The target was the galactose-specific lectin nattectin-like from Neocloeon triangulifer.

Target sequence: MKTKGATLIILCICIAGFLPGNGKADSAIGAVVELMISNCVKVYDRLNIGVTETGTYLFTTQYLTWDEARQYCKGLGLELATTDTKLKTDVIFEEALDKFKNETARFWTSGSDKGRKPGKFFWSNGNALNESLWLSGQPKNVNDKEPSCITLRKGGLGDCPCSVRRRTVCEYIE

Starting nanobody, numbered sequentially along the chain: QVQLVESGGGLVQVGGSLRLSCVVSGSDIRFATFGWYRQAPGKRREMVADIKFYNRTKYAGSVKGRFTISRDNAKKTSYLQMNNVKPEDTGVYYCRLRKDGEYWGQGTQVTVSS

Co-folded model of the target and the binder:
Amino acid sequence: MKTKGATLIILCICIAGFLPGNGKADSAIGAVVELMISNCVKVYDRLNIGVTETGTYLFTTQYLTWDEARQYCKGLGLELATTDTKLKTDVIFEEALDKFKNETARFWTSGSDKGRKPGKFFWSNGNALNESLWLSGQPKNVNDKEPSCITLRKGGLGDCPCSVRRRTVCEYIE
Amino acid sequence: QVQLVESGGGLVQVGGSLRLSCVVSGSDIRFATFGWYRQAPGKRREMVADIKFYNRTKYAGSVKGRFTISRDNAKKTSYLQMNNVKPEDTGVYYCRLRKDGEYWGQGTQVTVSS
């Protein structure tokens, strides 16, 4: 029953693409667009949605295992965020910090070594993890007994056993 | 190619005001973040302020209430209004654009004299 929320988010993204200053539209249309964007920012804040240079993301407050987090995102028509570049890790965590004011927060991403050799991490899009994205001393939880999953943290990535409960960042797919 | 050109730096007296500008060429800025950073001699470059494409702003604690960041998308320009400047505001001020990567200007010198 989140169709209305998803529709509003899509509308706000479309309006953001019509920012004033380049079209031949009159100033009245530009003013309406600016007001709509201001209202969209208020909606984003209430829904824990971050619009960034690399995409749009939803941050959850509940703590879920990795599999529960994946199902949660999919149930909303979203995916666990793929944080496969330094730019994405930086901008997504910056939004999380703005919303939660917590520098030690950790968020599930789409990355894991599930179904692979321990320590061989892949994103949901099938691409291998860029090892340079690990924080110093990471990964720490790779073993033969259970899979390890990637968390987004301040400054980069870390891992946790996929059975641990963390907050989640979902990515809007376009 | 993306280019950022800062201007408006110079000498300003303590308690005075100065406005910096950063003009972007070679890129669409509609979904980009402007940032202003500064570097005093012998110190690391530090964030001063940033502004998202939807006008949400952040400030370093040391400048909050005194500095104001703004943007004009029609002119592809960001401004940093510096009011009630202090000696510790002296340094080179750099504009940063964040989009599909990070882009930096060459910097503009601000010197606060007593």

Nothing was measured in the laboratory; all structures and effects on binding were computed predictions.

## Variant 1: positions 30 and 56

Arg30→Pro + Arg56→Leu removed two binder arginines. Arg30 in CDR1 had only grazed target Gly17 and Leu19, while Arg56 in CDR2 had formed a salt bridge with target Asp45, close to the like charge of target Lys99. The predicted consequence for complex formation was a large loss. No reliable pose emerged. Losing the bridge or constraining CDR1 with proline could each have been responsible.

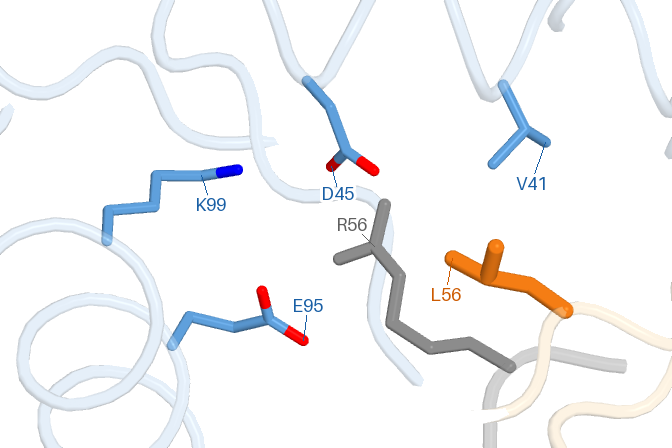
Arg56→Leu, with the old side chain gray, the new one orange, and target Val41, Asp45, Glu95 and Lys99 blue. Each close-up shows one of several predicted models, with close polar atoms joined by dashes; only those that persist from model to model count as bonds in the text.

## Variant 2: position 99

Lys99→Ser shortened a binder CDR3 residue that had brushed target Glu53 and Leu87. In predicted binding, it was a step backward from the working design, still the starting sequence. The variant could not be placed with confidence. Such light contacts did not explain the loss, though longer-range attraction to the acidic surface may have mattered.

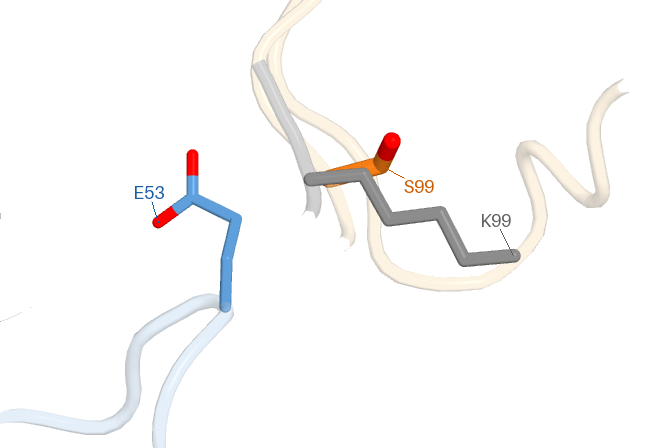
Lys99→Ser shown with target Glu53.

## Variant 3: position 58

Lys58→Ile replaced a CDR2 lysine that had formed salt bridges with target Glu94 and Asp98. Modelling suggested much poorer binding. There was no dependable pose, but a hydrophobic side chain probably left those carboxylates short of a charged partner.

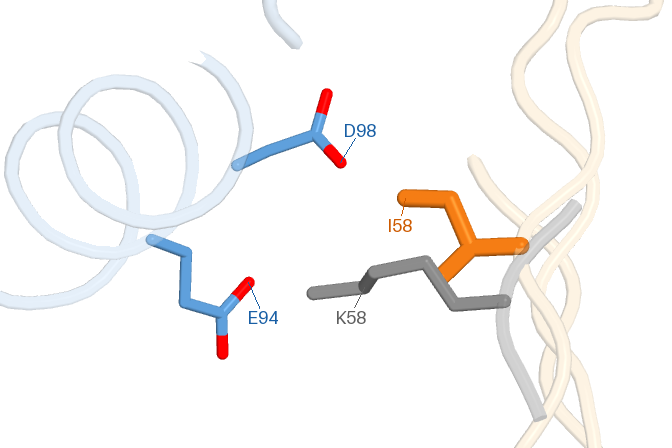
Lys58→Ile shown with target Glu94 and Asp98.

## Variant 4: position 54

Tyr54→Ala removed a CDR2 ring that had rested against target Val41 and Val51; the tyrosine had also hydrogen-bonded to target Glu95 and the Val51 backbone. The substitution made essentially no difference to predicted complex formation and was not kept.

Alanine retained only the Val41 contact. Binder Arg56 left target Asp45 and Lys99 to pair with Glu95 and Asp98, while binder Lys58 lost its bridge to Glu94. This rearrangement may have compensated, or the ring may have contributed less than its contacts implied.

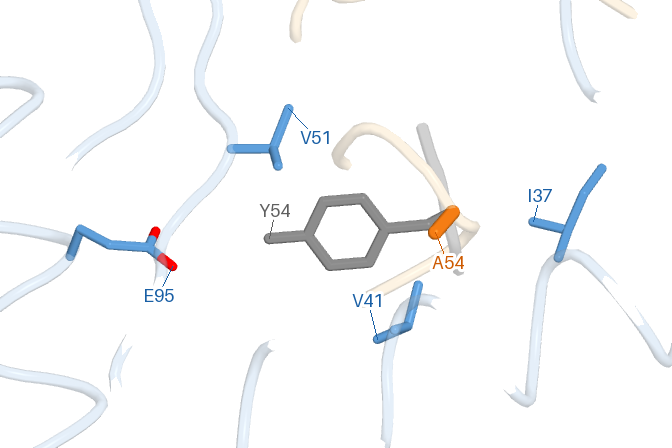
Tyr54→Ala shown with target Ile37, Val41, Val51 and Glu95.

## Variant 5: positions 54 and 100

Tyr54→Arg + Asp100→Phe changed the same tyrosine and a CDR3 aspartate at the fringe of target Leu87. For predicted binding, this was a long step backward from the working design. No credible complex resulted. Arginine may have suited the target's valines poorly, or phenylalanine may have disturbed CDR3; the effects could not be separated.

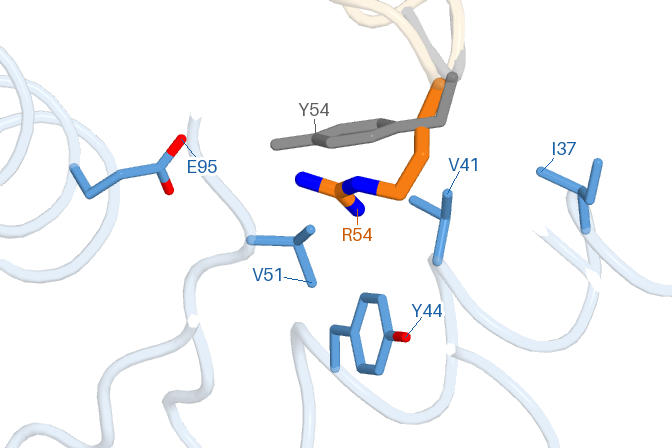
Tyr54→Arg, overlaid on the earlier pose, with target Val41, Val51 and Glu95.

## Variant 6: positions 53 and 101

Phe53→Ile + Gly101→Lys altered a CDR2 residue lying against target Val51 and a CDR3 glycine that had scarcely reached target Leu87. The calculation pointed to better binding, and both substitutions entered the working design.

Ile53 kept the Val51 contact and Lys101 remained peripheral. Binder Arg56 gained bridges to target Glu95 and Asp98. Binder Tyr54 took over from Phe31 against target Ala16 but lost its hydrogen bond to the Val51 backbone. Better charge pairing plausibly helped, although neither substitution could be credited alone.

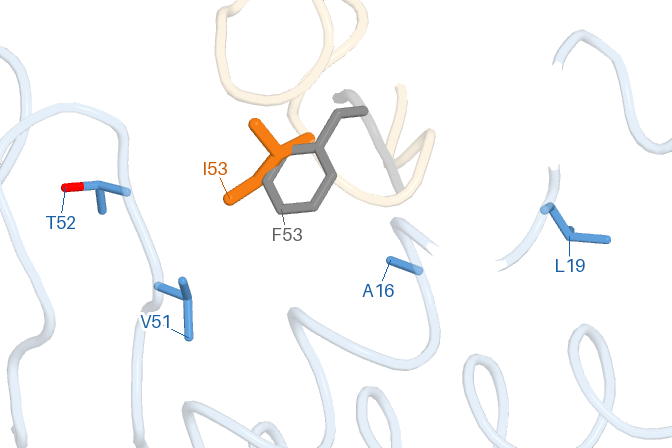
Phe53→Ile shown with target Ala16, Leu19, Val51 and Thr52.

## Variant 7: positions 54 and 56

Tyr54→Ser + Arg56→Ala trimmed two CDR2 side chains. The tyrosine had covered target Ala16, Val41 and Val51, and the arginine had paired with target Glu95 and Asp98. The computed effect on complex formation was a heavy loss. The pose became uncertain. Since a small residue had been tolerated at position 54, losing the arginine was the likelier cause.

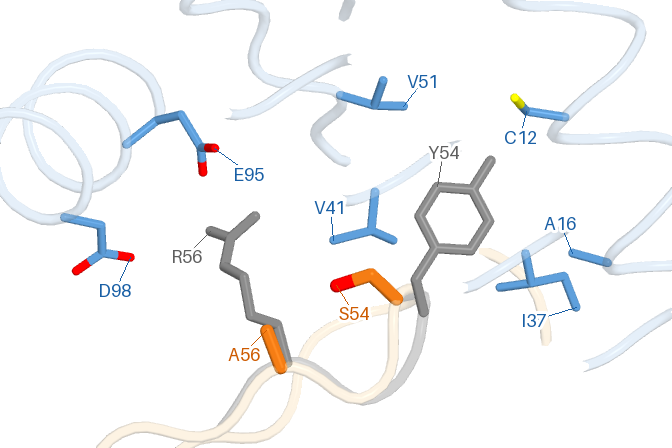
Tyr54→Ser + Arg56→Ala, overlaid on the earlier pose, with target Ala16, Val41, Val51, Glu95 and Asp98.

## Variant 8: position 52

Lys52→Pro replaced a CDR2 lysine salt-bridged to target Glu94. In modelled binding, the variant fell far behind the working design. No trustworthy pose was found. Proline removed both the charge and the backbone amide hydrogen, so it may have harmed loop shape as well as charge pairing.

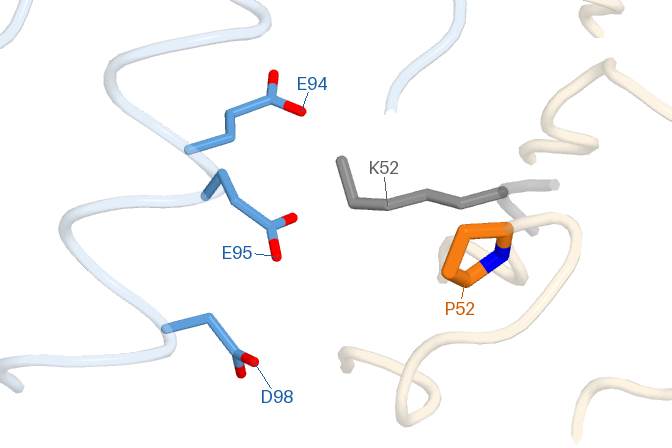
Lys52→Pro shown with target Glu94, Glu95 and Asp98.

## Variant 9: position 54

Tyr54→Gly deleted the side chain that had lain across target Ala16, Val41 and Val51. Modelling indicated better binding, and the glycine was carried forward.

The binder shifted, and the Gly54 backbone hydrogen-bonded to target Ser38. Target Glu34 gained a salt bridge from binder Arg30 and a hydrogen bond from binder Asn73, while binder Ile53 settled against target Thr52. Alanine had brought no gain in the starting design, so glycine's backbone freedom or closer approach may have mattered beyond removal of the ring.

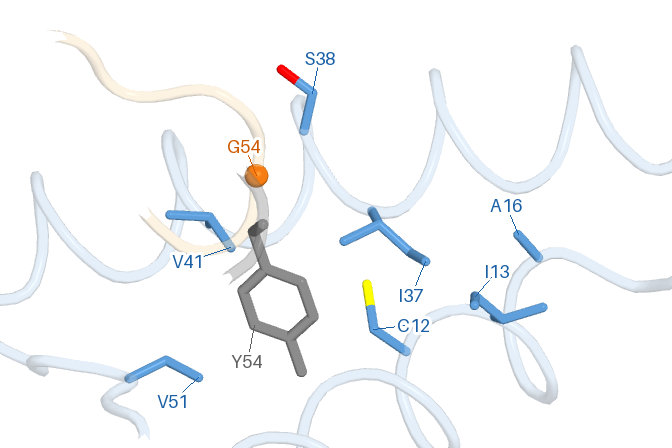
Tyr54→Gly shown with target Ala16, Ser38, Val41 and Val51.

## Variant 10: position 98

Arg98→Tyr exchanged a CDR3 arginine that had stretched along target Glu53, Leu87 and Val91 and formed salt bridges with Glu53 and Glu94. The expected result for complex formation was a large loss. The variant had no well-defined placement. Tyrosine could offer a nonpolar surface, but presumably could not replace a positive charge between two glutamates.

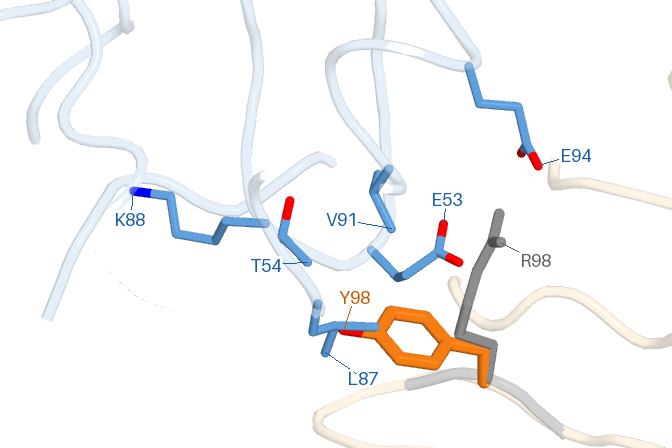
Arg98→Tyr, overlaid on the earlier pose, with target Glu53, Leu87, Val91 and Glu94.

## Variant 11: positions 33 and 52

Thr33→Ile + Lys52→Arg changed a CDR1 threonine hydrogen-bonded to target Glu53 and the lysine that by then lay against target Glu94, bridging it and Asp98. In predicted binding, this was a major setback from the working design. No convincing pose remained. Isoleucine lacked the threonine's hydroxyl, and arginine, though still positive, may have fitted poorly; either could have caused the loss.

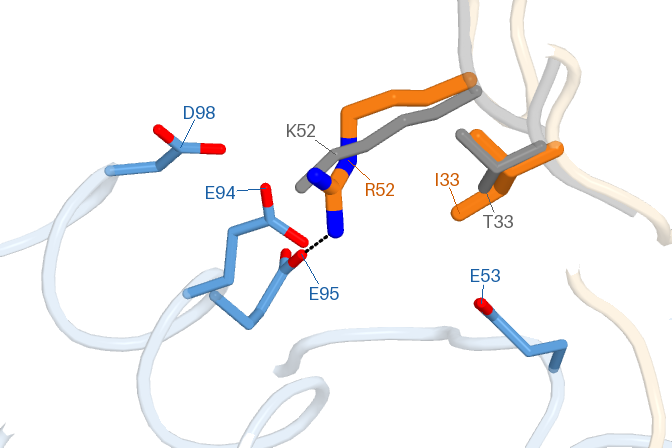
Thr33→Ile + Lys52→Arg shown with target Glu53, Glu94, Glu95 and Asp98.

## Variant 12: position 32

Ala32→Lys lengthened a CDR1 residue in marginal contact with target Glu53. The calculation suggested poorer binding. Lysine likewise only skimmed Glu53 and formed no salt bridge, while binder Phe31 gained contact with target Ile37. These contacts did not account for the decline.

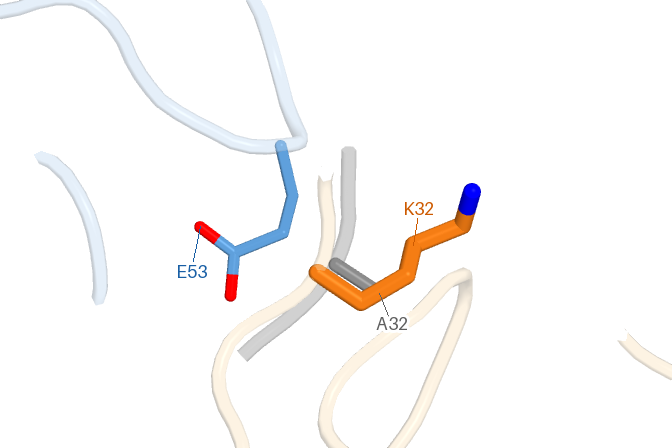
Ala32→Lys shown with target Glu53.

## Variant 13: position 56

Arg56→Tyr replaced the CDR2 arginine, then paired with target Glu95. The predicted consequence for complex formation was a severe loss. The binder could not be positioned reliably. This single substitution isolated position 56 and, in agreement with the leucine and alanine variants, suggested a need for arginine's charge and reach.

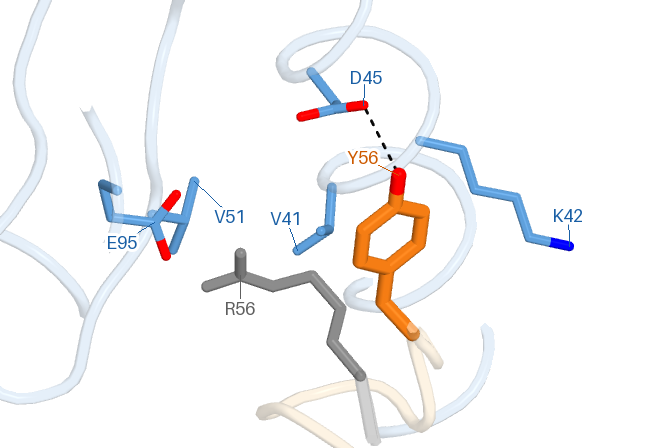
Arg56→Tyr shown with target Val41, Asp45, Val51 and Glu95.

## Variant 14: positions 31 and 53

Phe31→Arg + Ile53→Phe replaced a CDR1 ring then touching target Ala6 and Ile9, and restored phenylalanine where isoleucine had met target Thr52. In predicted binding, the pair improved on the working design and was adopted.

Arg31 formed a salt bridge with target Glu174 and hydrogen bonds to target Thr56 and the backbone of Thr52 and Gly55. Phe53 nestled against target Ile37, Val41 and Val51. Both the polar network and the broader hydrophobic contact may have contributed, but neither was tested alone.

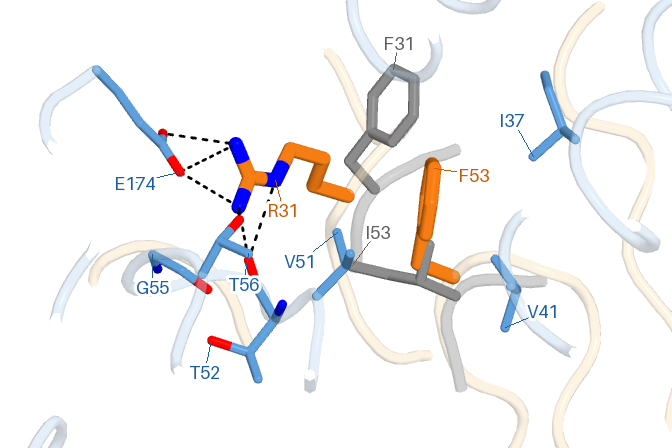
Phe31→Arg + Ile53→Phe shown with target Ile37, Val41, Val51, Thr52, Gly55, Thr56 and Glu174.

## Variant 15: positions 31 and 100

Arg31→Asn + Asp100→Gly changed the arginine engaging target Thr52, Gly55, Thr56 and Glu174, and the aspartate that hardly met target Leu87. Modelling suggested far poorer binding. No secure pose was obtained. Short, neutral asparagine probably could not sustain the arginine's network, though a role for Asp100 remained possible, since both variants that replaced it fared badly.

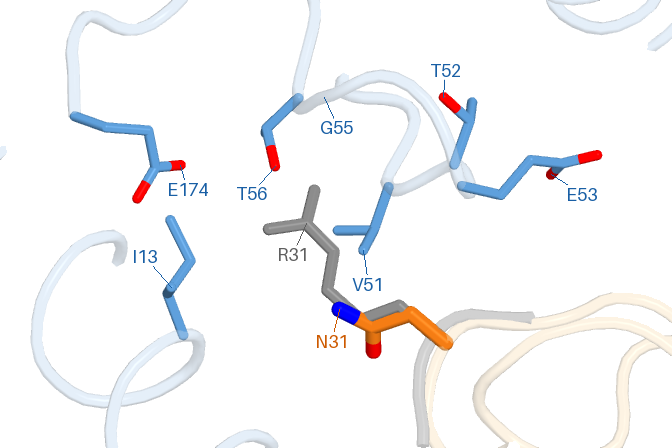
Arg31→Asn shown with target Thr52, Gly55, Thr56 and Glu174.

## The resulting design

The best design was variant 14, carrying Phe31→Arg + Tyr54→Gly + Gly101→Lys relative to the start. Its predicted binding was far better than the starting nanobody's, and its interface was modelled with confidence.

Final sequence: QVQLVESGGGLVQVGGSLRLSCVVSGSDIRRATFGWYRQAPGKRREMVADIKFGNRTKYAGSVKGRFTISRDNAKKTSYLQMNNVKPEDTGVYYCRLRKDKEYWGQGTQVTVSS

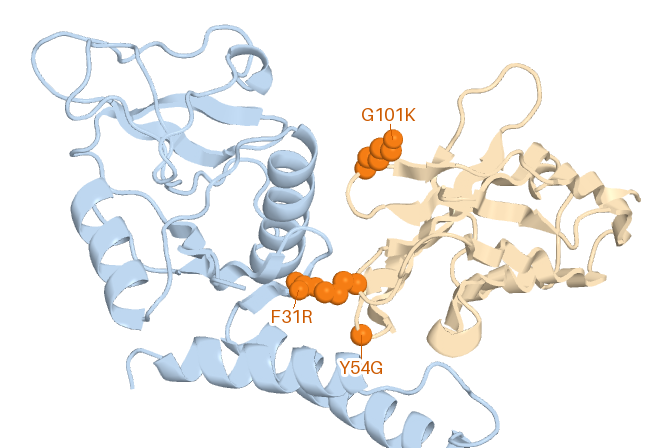
The whole final complex, with the target pale blue, the binder pale orange and side chains that differ from the start as orange spheres.

The predictions favored positive side chains placed precisely against the target's acidic residues. Binder Lys52, Arg56 and Lys58 together engaged the helix bearing Glu94, Glu95 and Asp98. Binder Arg98 joined target Glu53 and Glu94 while covering Leu87 and Val91, and binder Thr33 added a hydrogen bond to Glu53. Single substitutions supported keeping positions 52, 56, 58 and 98, although the one at 52 was a potentially disruptive proline.

They also favored glycine at binder position 54 and, on evidence from paired substitutions only, arginine at 31 reaching toward target Glu174, phenylalanine at 53 on the Ile37, Val41 and Val51 patch, and lysine at 101. The changes to avoid were neutral replacements for the bridging lysines and arginines, serine in place of binder Lys99, and lysine at position 32, where added positive charge found no partner.